The target is the head-tail joining protein from Nitrospirillum, possibly a single domain of it.

Target sequence: MPDVFDVALDALYADPNMACDGVYTPDGGAPVAVRVVWAQPDRDFSSSNGGGVTARATIARIRTSELPAAARGAALVVDGVPYQVDKPTQPGKRRREWHLELSPL

Starting nanobody, numbered sequentially along the chain: QVQLQESGGGLVQPGGSLRLSCAASGSTVRIYAIGWYRQVPGKERELVATILDIGTKFFADSARGRFTISRGNAKNTVYLQMNNLKPEDTAVYYCWSLINEGSWKVTWGQGTQVTVSS

Co-folded model of the target and the binder:
């Protein structure tokens, strides 16, 4: 039985205005084609703090159905731009997405 | 270490074409991606196109439909075919490559000038 949240999540990643193409390559592993949604926790974090001066994190969202495992030290190319994965997390109770903190290469 | 050499830049009239080449040498390390940025003096570099070793291609909106990117038979040379060139395409074009030598690294070429002018 499809979960309403899973259906909504898949619709987000199917939207060409919301998601873009990427390729995830684990260190020493085979590349995996993925869909990427840019997360905006920096906007929420910055605006809620009112005067905070925190460096903005670049965070890519990828569904776990496309990427069952993620690790620090992988490469992620998004829209042709290369990044290194600094910190993978799985937020929320459903654990349906990776949030990958990235640094530019 | 991987070294990149761009070539094929020059002066061309609006509507013309140029083919840029990026040749990688100096290492047997796998090259995971090769791409092109361009820079107009006083402005930030902008992505133009990228090709991955698995064949996946990416283009900036400004390039889509006019430029193509391809890999040579030996896989160590990448070509950027630029058609229907416009004055706003005038820039220094830089090749870059993504490699892994214990860590992920991007290396850059020296750049080649493209000038589109009547």
């Amino acid at each position: 039985m499809p979960d309403v949240f899973d259906v909504a999540l898949d619709a987000l990643y199917a939207d060409p205005n919301m998601a873009c193409d990427g390729v995830y390559t684990p260190d020493g592993g085979a590349p995996v084609a993925v869909r990427v949604v840019w997360a905006q926790p920096d906007r929420d974090f910055s605006s809620s703090n009112g005067g905070g001066v925190t460096a903005r994190a670049t965070i890519a969202r990828i569904r776990t159905s496309e990427l069952p495992a993620a690790a620090r030290g992988a490469a992620l190319v998004v829209d042709g731009v290369p990044y290194q994965v600094d910190k993978p997390t799985q937020p929320g109770k459903r654990r349906r997405e990776w949030h990958l903190e990235l640094s530019p290469l | 270490q991987v070294q990149l050499q761009e070539s094929g830049g020059g002066l061309v009239q609006p509507g013309g074409s140029l083919r840029l080449s990026c040749a990688a040498s100096g290492s047997t390390v796998r090259i995971y991606a090769i791409g092109w940025y361009r820079q107009v003096p006083g402005k930030e570099r902008e992505l133009v196109a990228t090709i991955l070793d698995i064949g996946t291609k990416f283009f900036a909106d400004s390039a889509r439909g006019r430029f193509t990117i391809s890999r040579g038979n030996a896989k160590n040379t990448v070509y950027l075919q630029m058609n229907n060139l416009k004055p706003e395409d005038t820039a220094v074009y830089y090749c870059w490559s993504l490699i892994n030598e214990g860590s992920w690294k991007v290396t850059w070429g020296q750049g080649t000038q493209v000038t589109v002018s009547s």

All structures and binding effects here are computed rather than measured, and may be mistaken.

The first candidate is p.Leu52Asn/p.Trp104Tyr. The binder's Leu52, in CDR2, rests on target Val23. Its Trp104, in CDR3, covers target Thr25, Ala74, Ala75, Gln84 and Leu105 and hydrogen-bonds to the Gly73 backbone. The predicted effect is strongly negative, and the starting design remains the incumbent. No reliable binding pose emerges. Both replacements bring polar groups to largely nonpolar contacts, which may make burial costly, but either could be responsible.

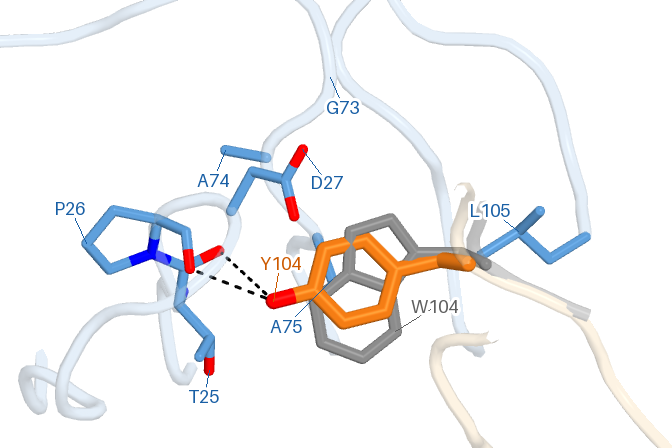
Close-up of p.Trp104Tyr near target Thr25, Gly73, Ala74, Ala75 and Leu105, with the old side chain gray, the new one orange and target residues blue. In every panel, a dashed line is a polar contact in that particular model; the description keeps to bonds found in a majority of the models.

In p.Tyr32Leu/p.Phe58Val, the binder gives up two rings: Tyr32 of CDR1, which lies against target Thr25, and Phe58 of CDR2, which spans target Asp21, Asp79 and Gly80. Predicted binding is weaker. Leu32 still meets Thr25, but Val58 falls short of Asp21. Elsewhere, binder Arg30 gains a hydrogen bond to the target's Gly29 backbone and Val106 reaches target Pro82, while Trp104 loses Gly73 and Leu105. The smaller side chains may let the whole binder shift.

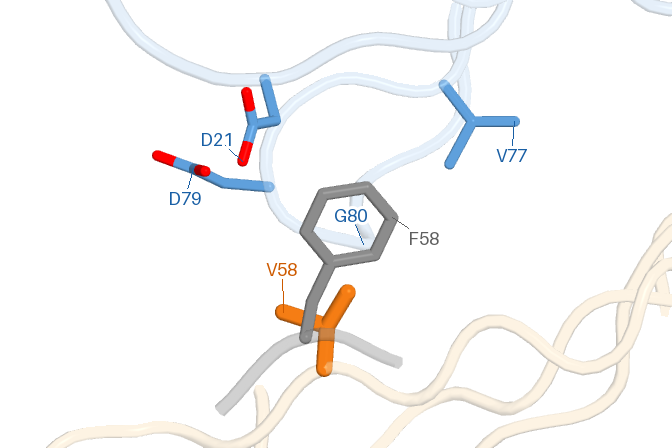
The p.Phe58Val replacement beside target Asp21, Val77, Asp79 and Gly80.

Next, p.Phe58Leu/p.Leu98Ala alters the same CDR2 ring along with CDR3's Leu98, which sits on target Pro82. The modelled interface deteriorates sharply, leaving no trustworthy pose. Both residues stay nonpolar but shrink, so lost packing surface is a plausible cause.

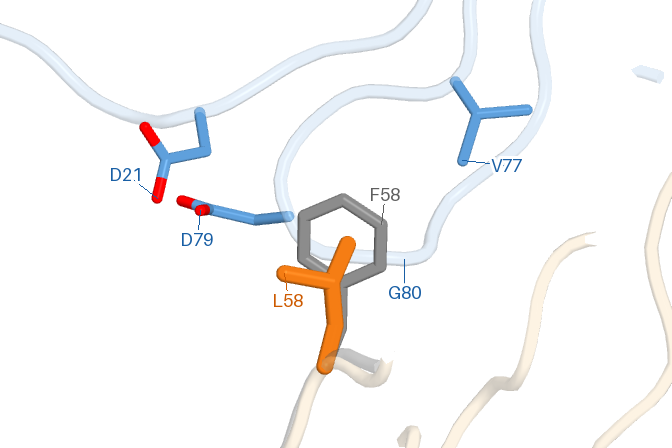
The p.Phe58Leu variant overlaid on the incumbent's pose, near target Asp21, Asp79 and Gly80.

Candidate p.Ile54Thr/p.Gly102Leu changes CDR2's Ile54, which leans on target Pro31, and CDR3's Gly102, which only grazes target Asp27. It is predicted to be very damaging. Thr54 hardly reaches Pro31, and Leu102 finds no lasting partner. Threonine offers the proline ring less hydrocarbon, and removing glycine may restrict the loop's shape.

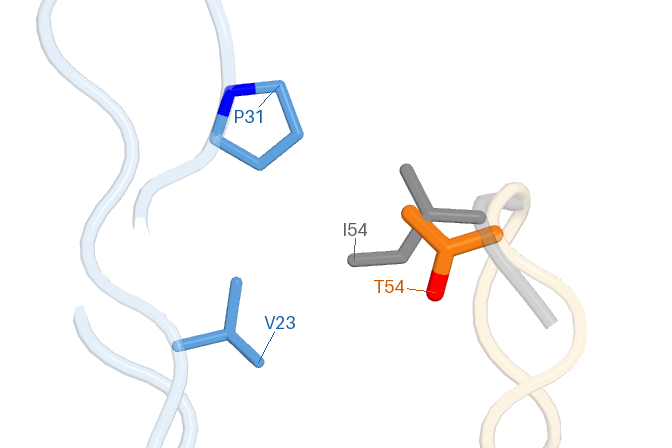
The p.Ile54Thr replacement with target Val23 and Pro31.

With p.Phe58Ile/p.Trp104Phe, the binder's ring over target Asp21, Asp79 and Gly80 becomes aliphatic, and its indole over target Ala74 and Ala75 becomes a smaller ring. The pair is expected to reduce affinity. Ile58 loses Asp21. Phe104 keeps target Thr25 and both alanines but loses Gln84, Leu105 and the Gly73 hydrogen bond, having no donor to offer. Binder Leu52 picks up target Val77. With losses at both sites, the cost cannot be assigned to one.

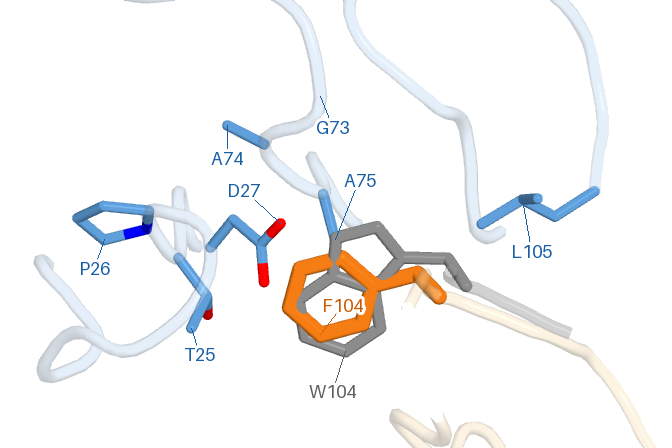
The p.Trp104Phe replacement among target Thr25, Gly73, Ala74, Ala75 and Leu105.

Candidate p.Phe58Ile/p.Trp104Asn replaces those same two aromatic residues, this time putting a small amide where tryptophan covers the target's alanines. The predicted effect is strongly negative, and no pose is dependable. Only position 104 differs from the preceding candidate, so asparagine is the poorer choice there in this background, probably because it is too small and polar to cover the patch.

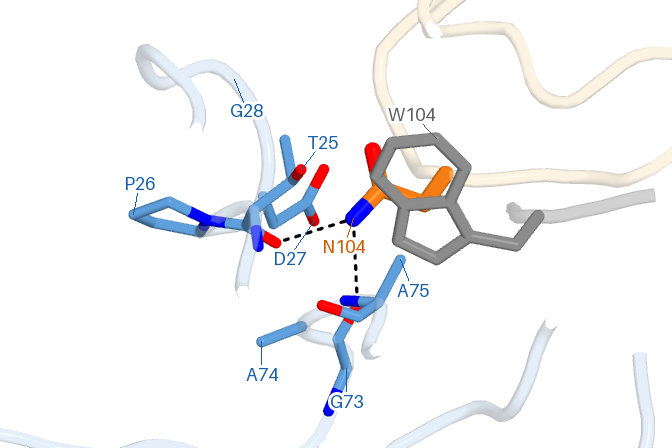
The p.Trp104Asn replacement near target Thr25, Asp27, Ala74 and Ala75.

In p.Ile34Thr/p.Val106Leu, CDR1's Ile34 starts with no stable target contact, while CDR3's Val106 touches target Leu105. The modelled interface improves, and this candidate becomes the incumbent. Leu106 keeps Leu105 and also reaches target Pro82; Thr34 stays out of contact. A longer hydrophobic side chain bridging two nonpolar residues is the likeliest explanation, although an indirect contribution from Thr34 cannot be excluded.

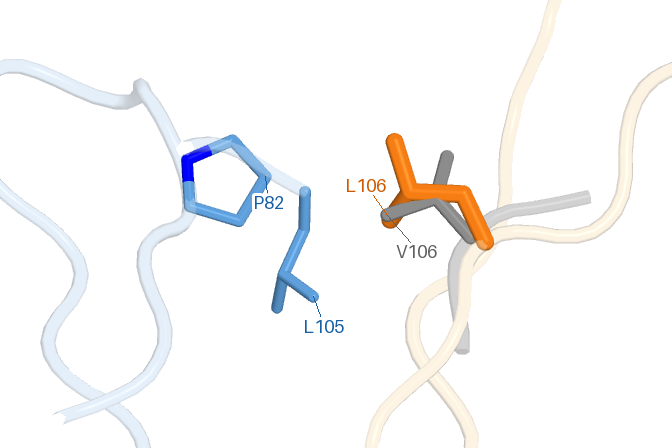
The p.Val106Leu replacement with target Pro82 and Leu105.

Both replacements in p.Leu98Pro/p.Asn100His fall in CDR3, where Leu98 contacts target Pro82 and Asn100 hydrogen-bonds to target Asp27. Predicted binding is much weaker than the incumbent's. The binder has no convincing placement. Proline removes a backbone NH and may distort the loop, while histidine may not present its donor where asparagine does.

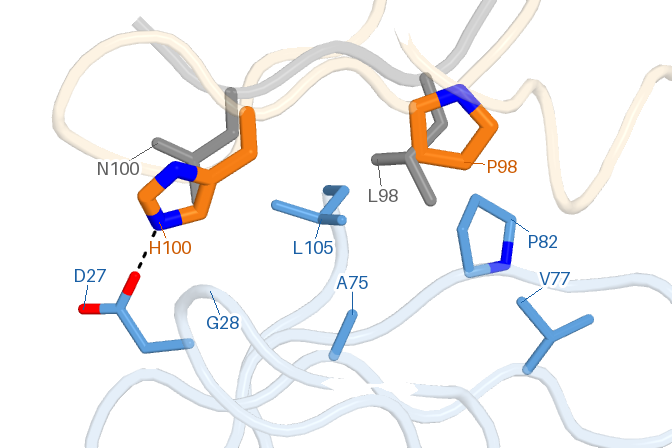
The p.Leu98Pro/p.Asn100His replacements near target Asp27, Ala75, Val77 and Pro82.

Candidate p.Thr50Ser/p.Trp96Phe trims two side chains. CDR2's Thr50 presses against target Gly80 and hydrogen-bonds to its backbone, and CDR3's Trp96 lies on target Pro82. The changes are predicted to be highly damaging. Ser50 loses the hydrogen bond despite retaining a hydroxyl, Phe96 loses Pro82, and each only brushes Gly80. Conservative as they look, these replacements may remove the bulk that seats the binder against this target loop.

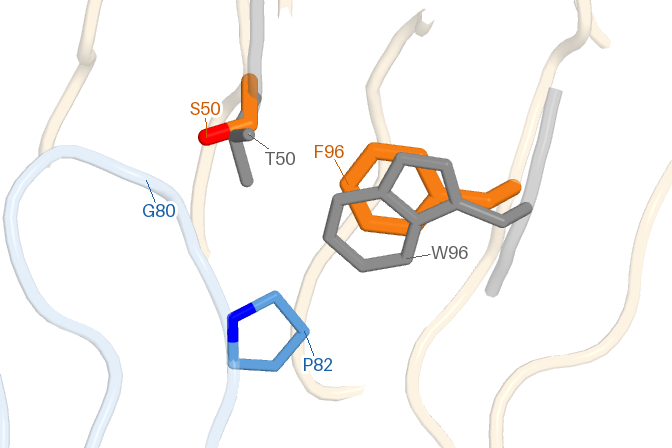
The p.Thr50Ser/p.Trp96Phe replacements beside target Gly80 and Pro82.

In p.Phe58Trp/p.Leu106Asn, the binder's ring beside target Asp79 and Gly80 grows, and its leucine on target Pro82 and Leu105 turns polar. The modelled interface deteriorates severely. No credible pose remains to inspect, but an amide is a poor match for two hydrocarbon side chains, and the indole may be too large for its site.

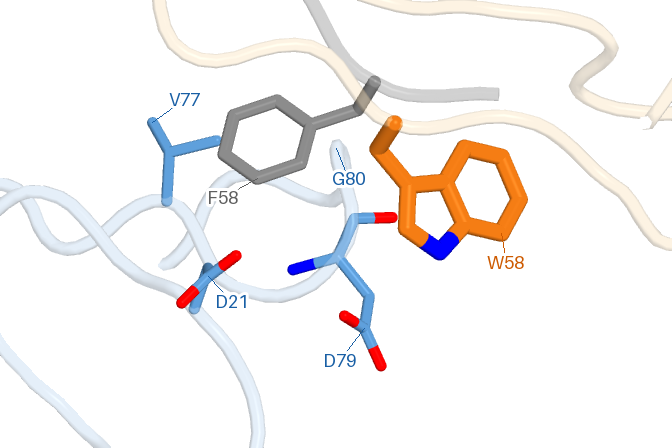
The p.Phe58Trp replacement near target Asp21, Val77, Asp79 and Gly80.

Candidate p.Asn100Tyr/p.Trp104Leu removes both CDR3 residues that hydrogen-bond to the target: Asn100, paired with Asp27, and Trp104, which bonds to Gly73 and covers Thr25, Ala74, Ala75 and Leu105. This is expected to reduce affinity greatly, and the binding pose becomes uncertain. Tyrosine may be too long to take over asparagine's bond, and leucine lacks a broad, flat face.

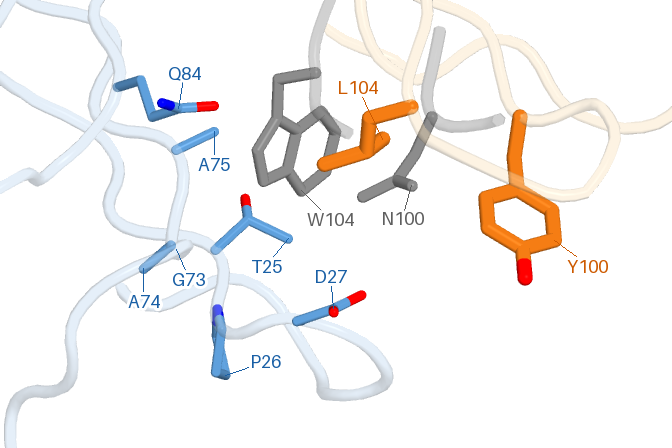
The p.Asn100Tyr/p.Trp104Leu variant overlaid on the incumbent's pose, near target Thr25, Asp27, Ala74 and Ala75.

With p.Leu52Ala/p.Leu98Arg, two binder leucines go, one on target Val23 and the other on target Pro82. The predicted effect is heavily negative. The binder adopts a different pose, with Ala52 skimming target Gln84 and Leu105, and Arg98 lying against target Pro104 and hydrogen-bonding to the Leu105 backbone. These new contacts probably reflect a binder displaced by the loss of hydrophobic anchors.

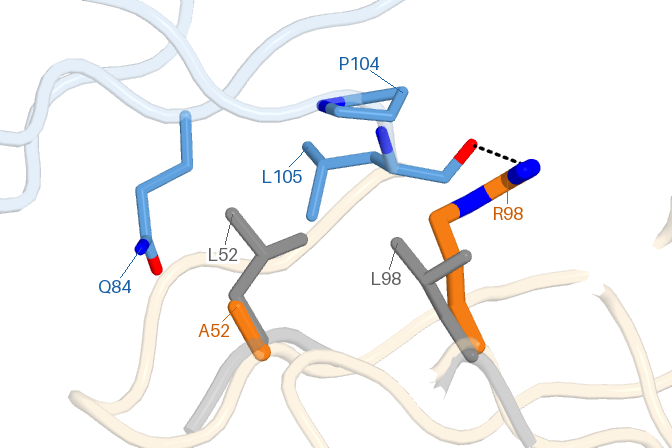
The p.Leu52Ala/p.Leu98Arg replacements, with the old binder overlaid on the new pose, near target Gln84, Pro104 and Leu105.

Candidate p.Thr56Ile/p.Ser103Arg changes one residue in CDR2 and one in CDR3, neither in regular contact with the target. It is predicted to be advantageous and takes over as the incumbent, retaining Thr34 and Leu106. Ile56 lightly touches target Val23, and Arg103 forms no persistent contact. The target's many acidic residues might favor an added positive charge, but the contacts do not explain the gain.

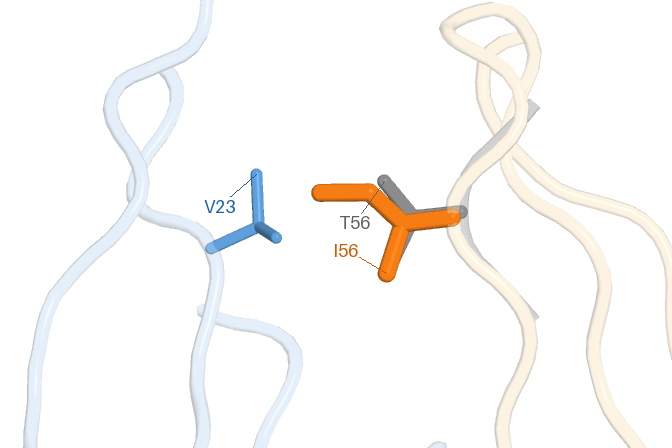
The p.Thr56Ile replacement beside target Val23.

In p.Arg30Val/p.Trp96Leu, CDR1's Arg30 begins at the fringe of target Pro31, and CDR3's Trp96 against target Pro82. Predicted binding is far weaker, with no well-defined pose. Both candidates that shrink Trp96 fare badly, suggesting that the proline needs a large aromatic partner, though each carries a second replacement.

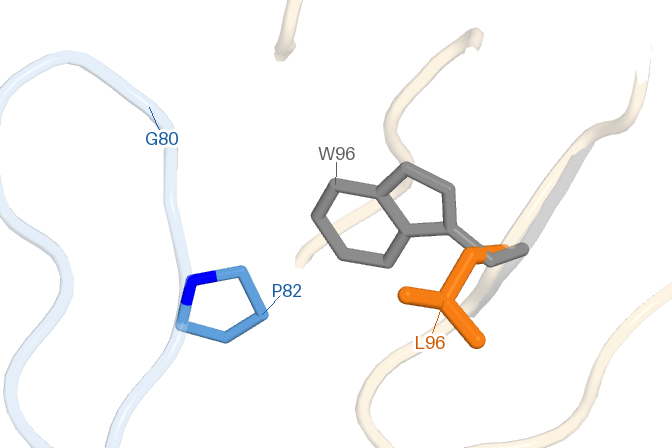
The p.Trp96Leu variant overlaid on the incumbent's pose, near target Gly80 and Pro82.

Candidate p.Leu52Val/p.Trp104Phe shortens the binder's leucine on target Val23 and replaces its tryptophan on target Thr25, Gly73, Ala74, Ala75 and Leu105. The combination is expected to enhance affinity and becomes the incumbent. Val52 still meets Val23. Phe104 gives up Leu105 and the Gly73 hydrogen bond, but keeps Thr25 and the alanines and adds target Pro26 and Asp27. A snugger fit against that loop may offset the lost bond. The earlier setback with Phe104 could therefore reflect its partner Ile58 or the different background, and Val52 may share the credit here.

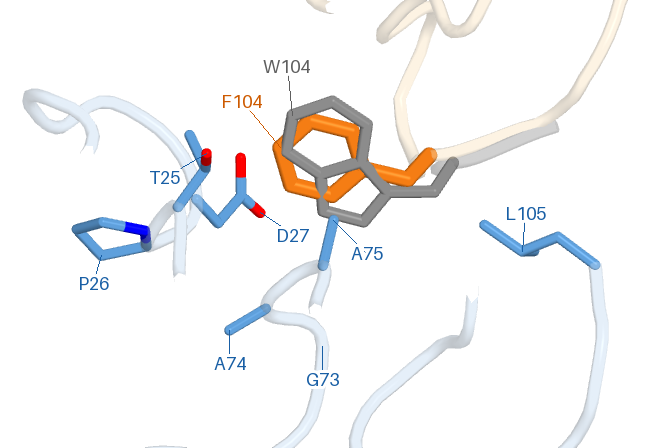
The p.Trp104Phe replacement among target Thr25, Pro26, Asp27, Ala74 and Ala75.

In p.Phe58Lys/p.Phe104Trp, the binder's Phe58 starts on target Asp21, Val77, Asp79 and Gly80, and its Phe104 on target Thr25, Pro26, Asp27 and the two alanines. The modelled interface deteriorates, so the incumbent stays. Lys58 forms a salt bridge with Asp79 and keeps Gly80, but loses Asp21 and Val77. Trp104 regains Gly73 and Leu105 at the expense of Pro26 and Asp27, and binder Ile54 gains target Val23. A salt bridge competing with water may not repay the ring's lost packing, although the restored tryptophan could also contribute.

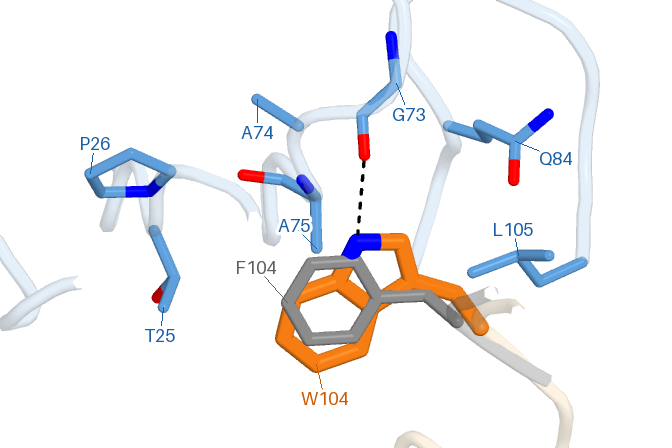
The p.Phe104Trp replacement near target Thr25, Gly73, Ala74, Ala75 and Leu105.

The best design overall carries p.Ile34Thr/p.Leu52Val/p.Thr56Ile/p.Ser103Arg/p.Trp104Phe/p.Val106Leu. Its interface is modelled with confidence, and its predicted binding is much stronger than that of the starting nanobody.

Final sequence: QVQLQESGGGLVQPGGSLRLSCAASGSTVRIYATGWYRQVPGKERELVATIVDIGIKFFADSARGRFTISRGNAKNTVYLQMNNLKPEDTAVYYCWSLINEGRFKLTWGQGTQVTVSS

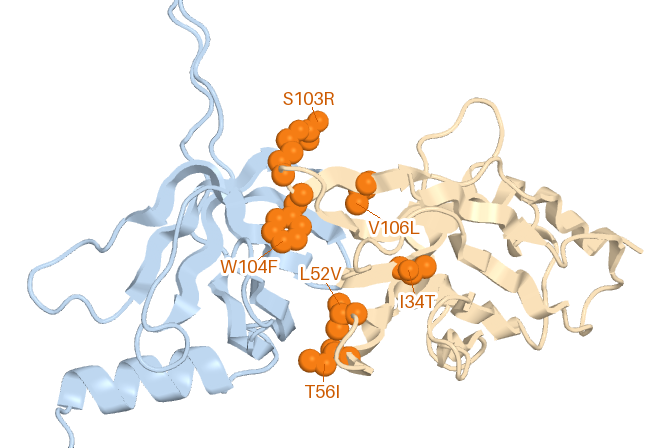
The whole final complex, with the target pale blue, the binder pale orange and side chains that differ from the start as orange spheres.

Against this target, the predictions favor close nonpolar packing supported by a few well-placed hydrogen bonds. Because replacements come in pairs, most individual preferences remain inferences. Aromatic residues at three binder positions appear central: phenylalanine at 58 over target Asp21, Val77, Asp79 and Gly80; tryptophan at 96 on target Pro82; and phenylalanine at 104 across target Thr25, Pro26, Asp27, Ala74 and Ala75, with tryptophan a workable alternative there.

Around these, the favored binder has aliphatic side chains: valine or leucine at 52 for target Val23, isoleucine at 54 for Pro31, and leucine at 106 for Pro82 and Leu105. Its Tyr32 meets target Thr25, and its framework Leu47 meets target Gly80. The hydrogen bonds to preserve run from binder Thr50 to the target's Gly80 backbone and from binder Asn100 to target Asp27. Binder Thr34, Ile56 and Arg103 accompany predicted gains without a clear contact to explain them.

The predictions argue against polar side chains at binder positions 52, 54, 104 and 106, against shrinking Thr50 or Trp96, and against replacing Phe58, even to gain a salt bridge. Binder Leu98 also seems best kept: it is not among the final design's main contacts, yet every candidate that alters it has much weaker predicted binding.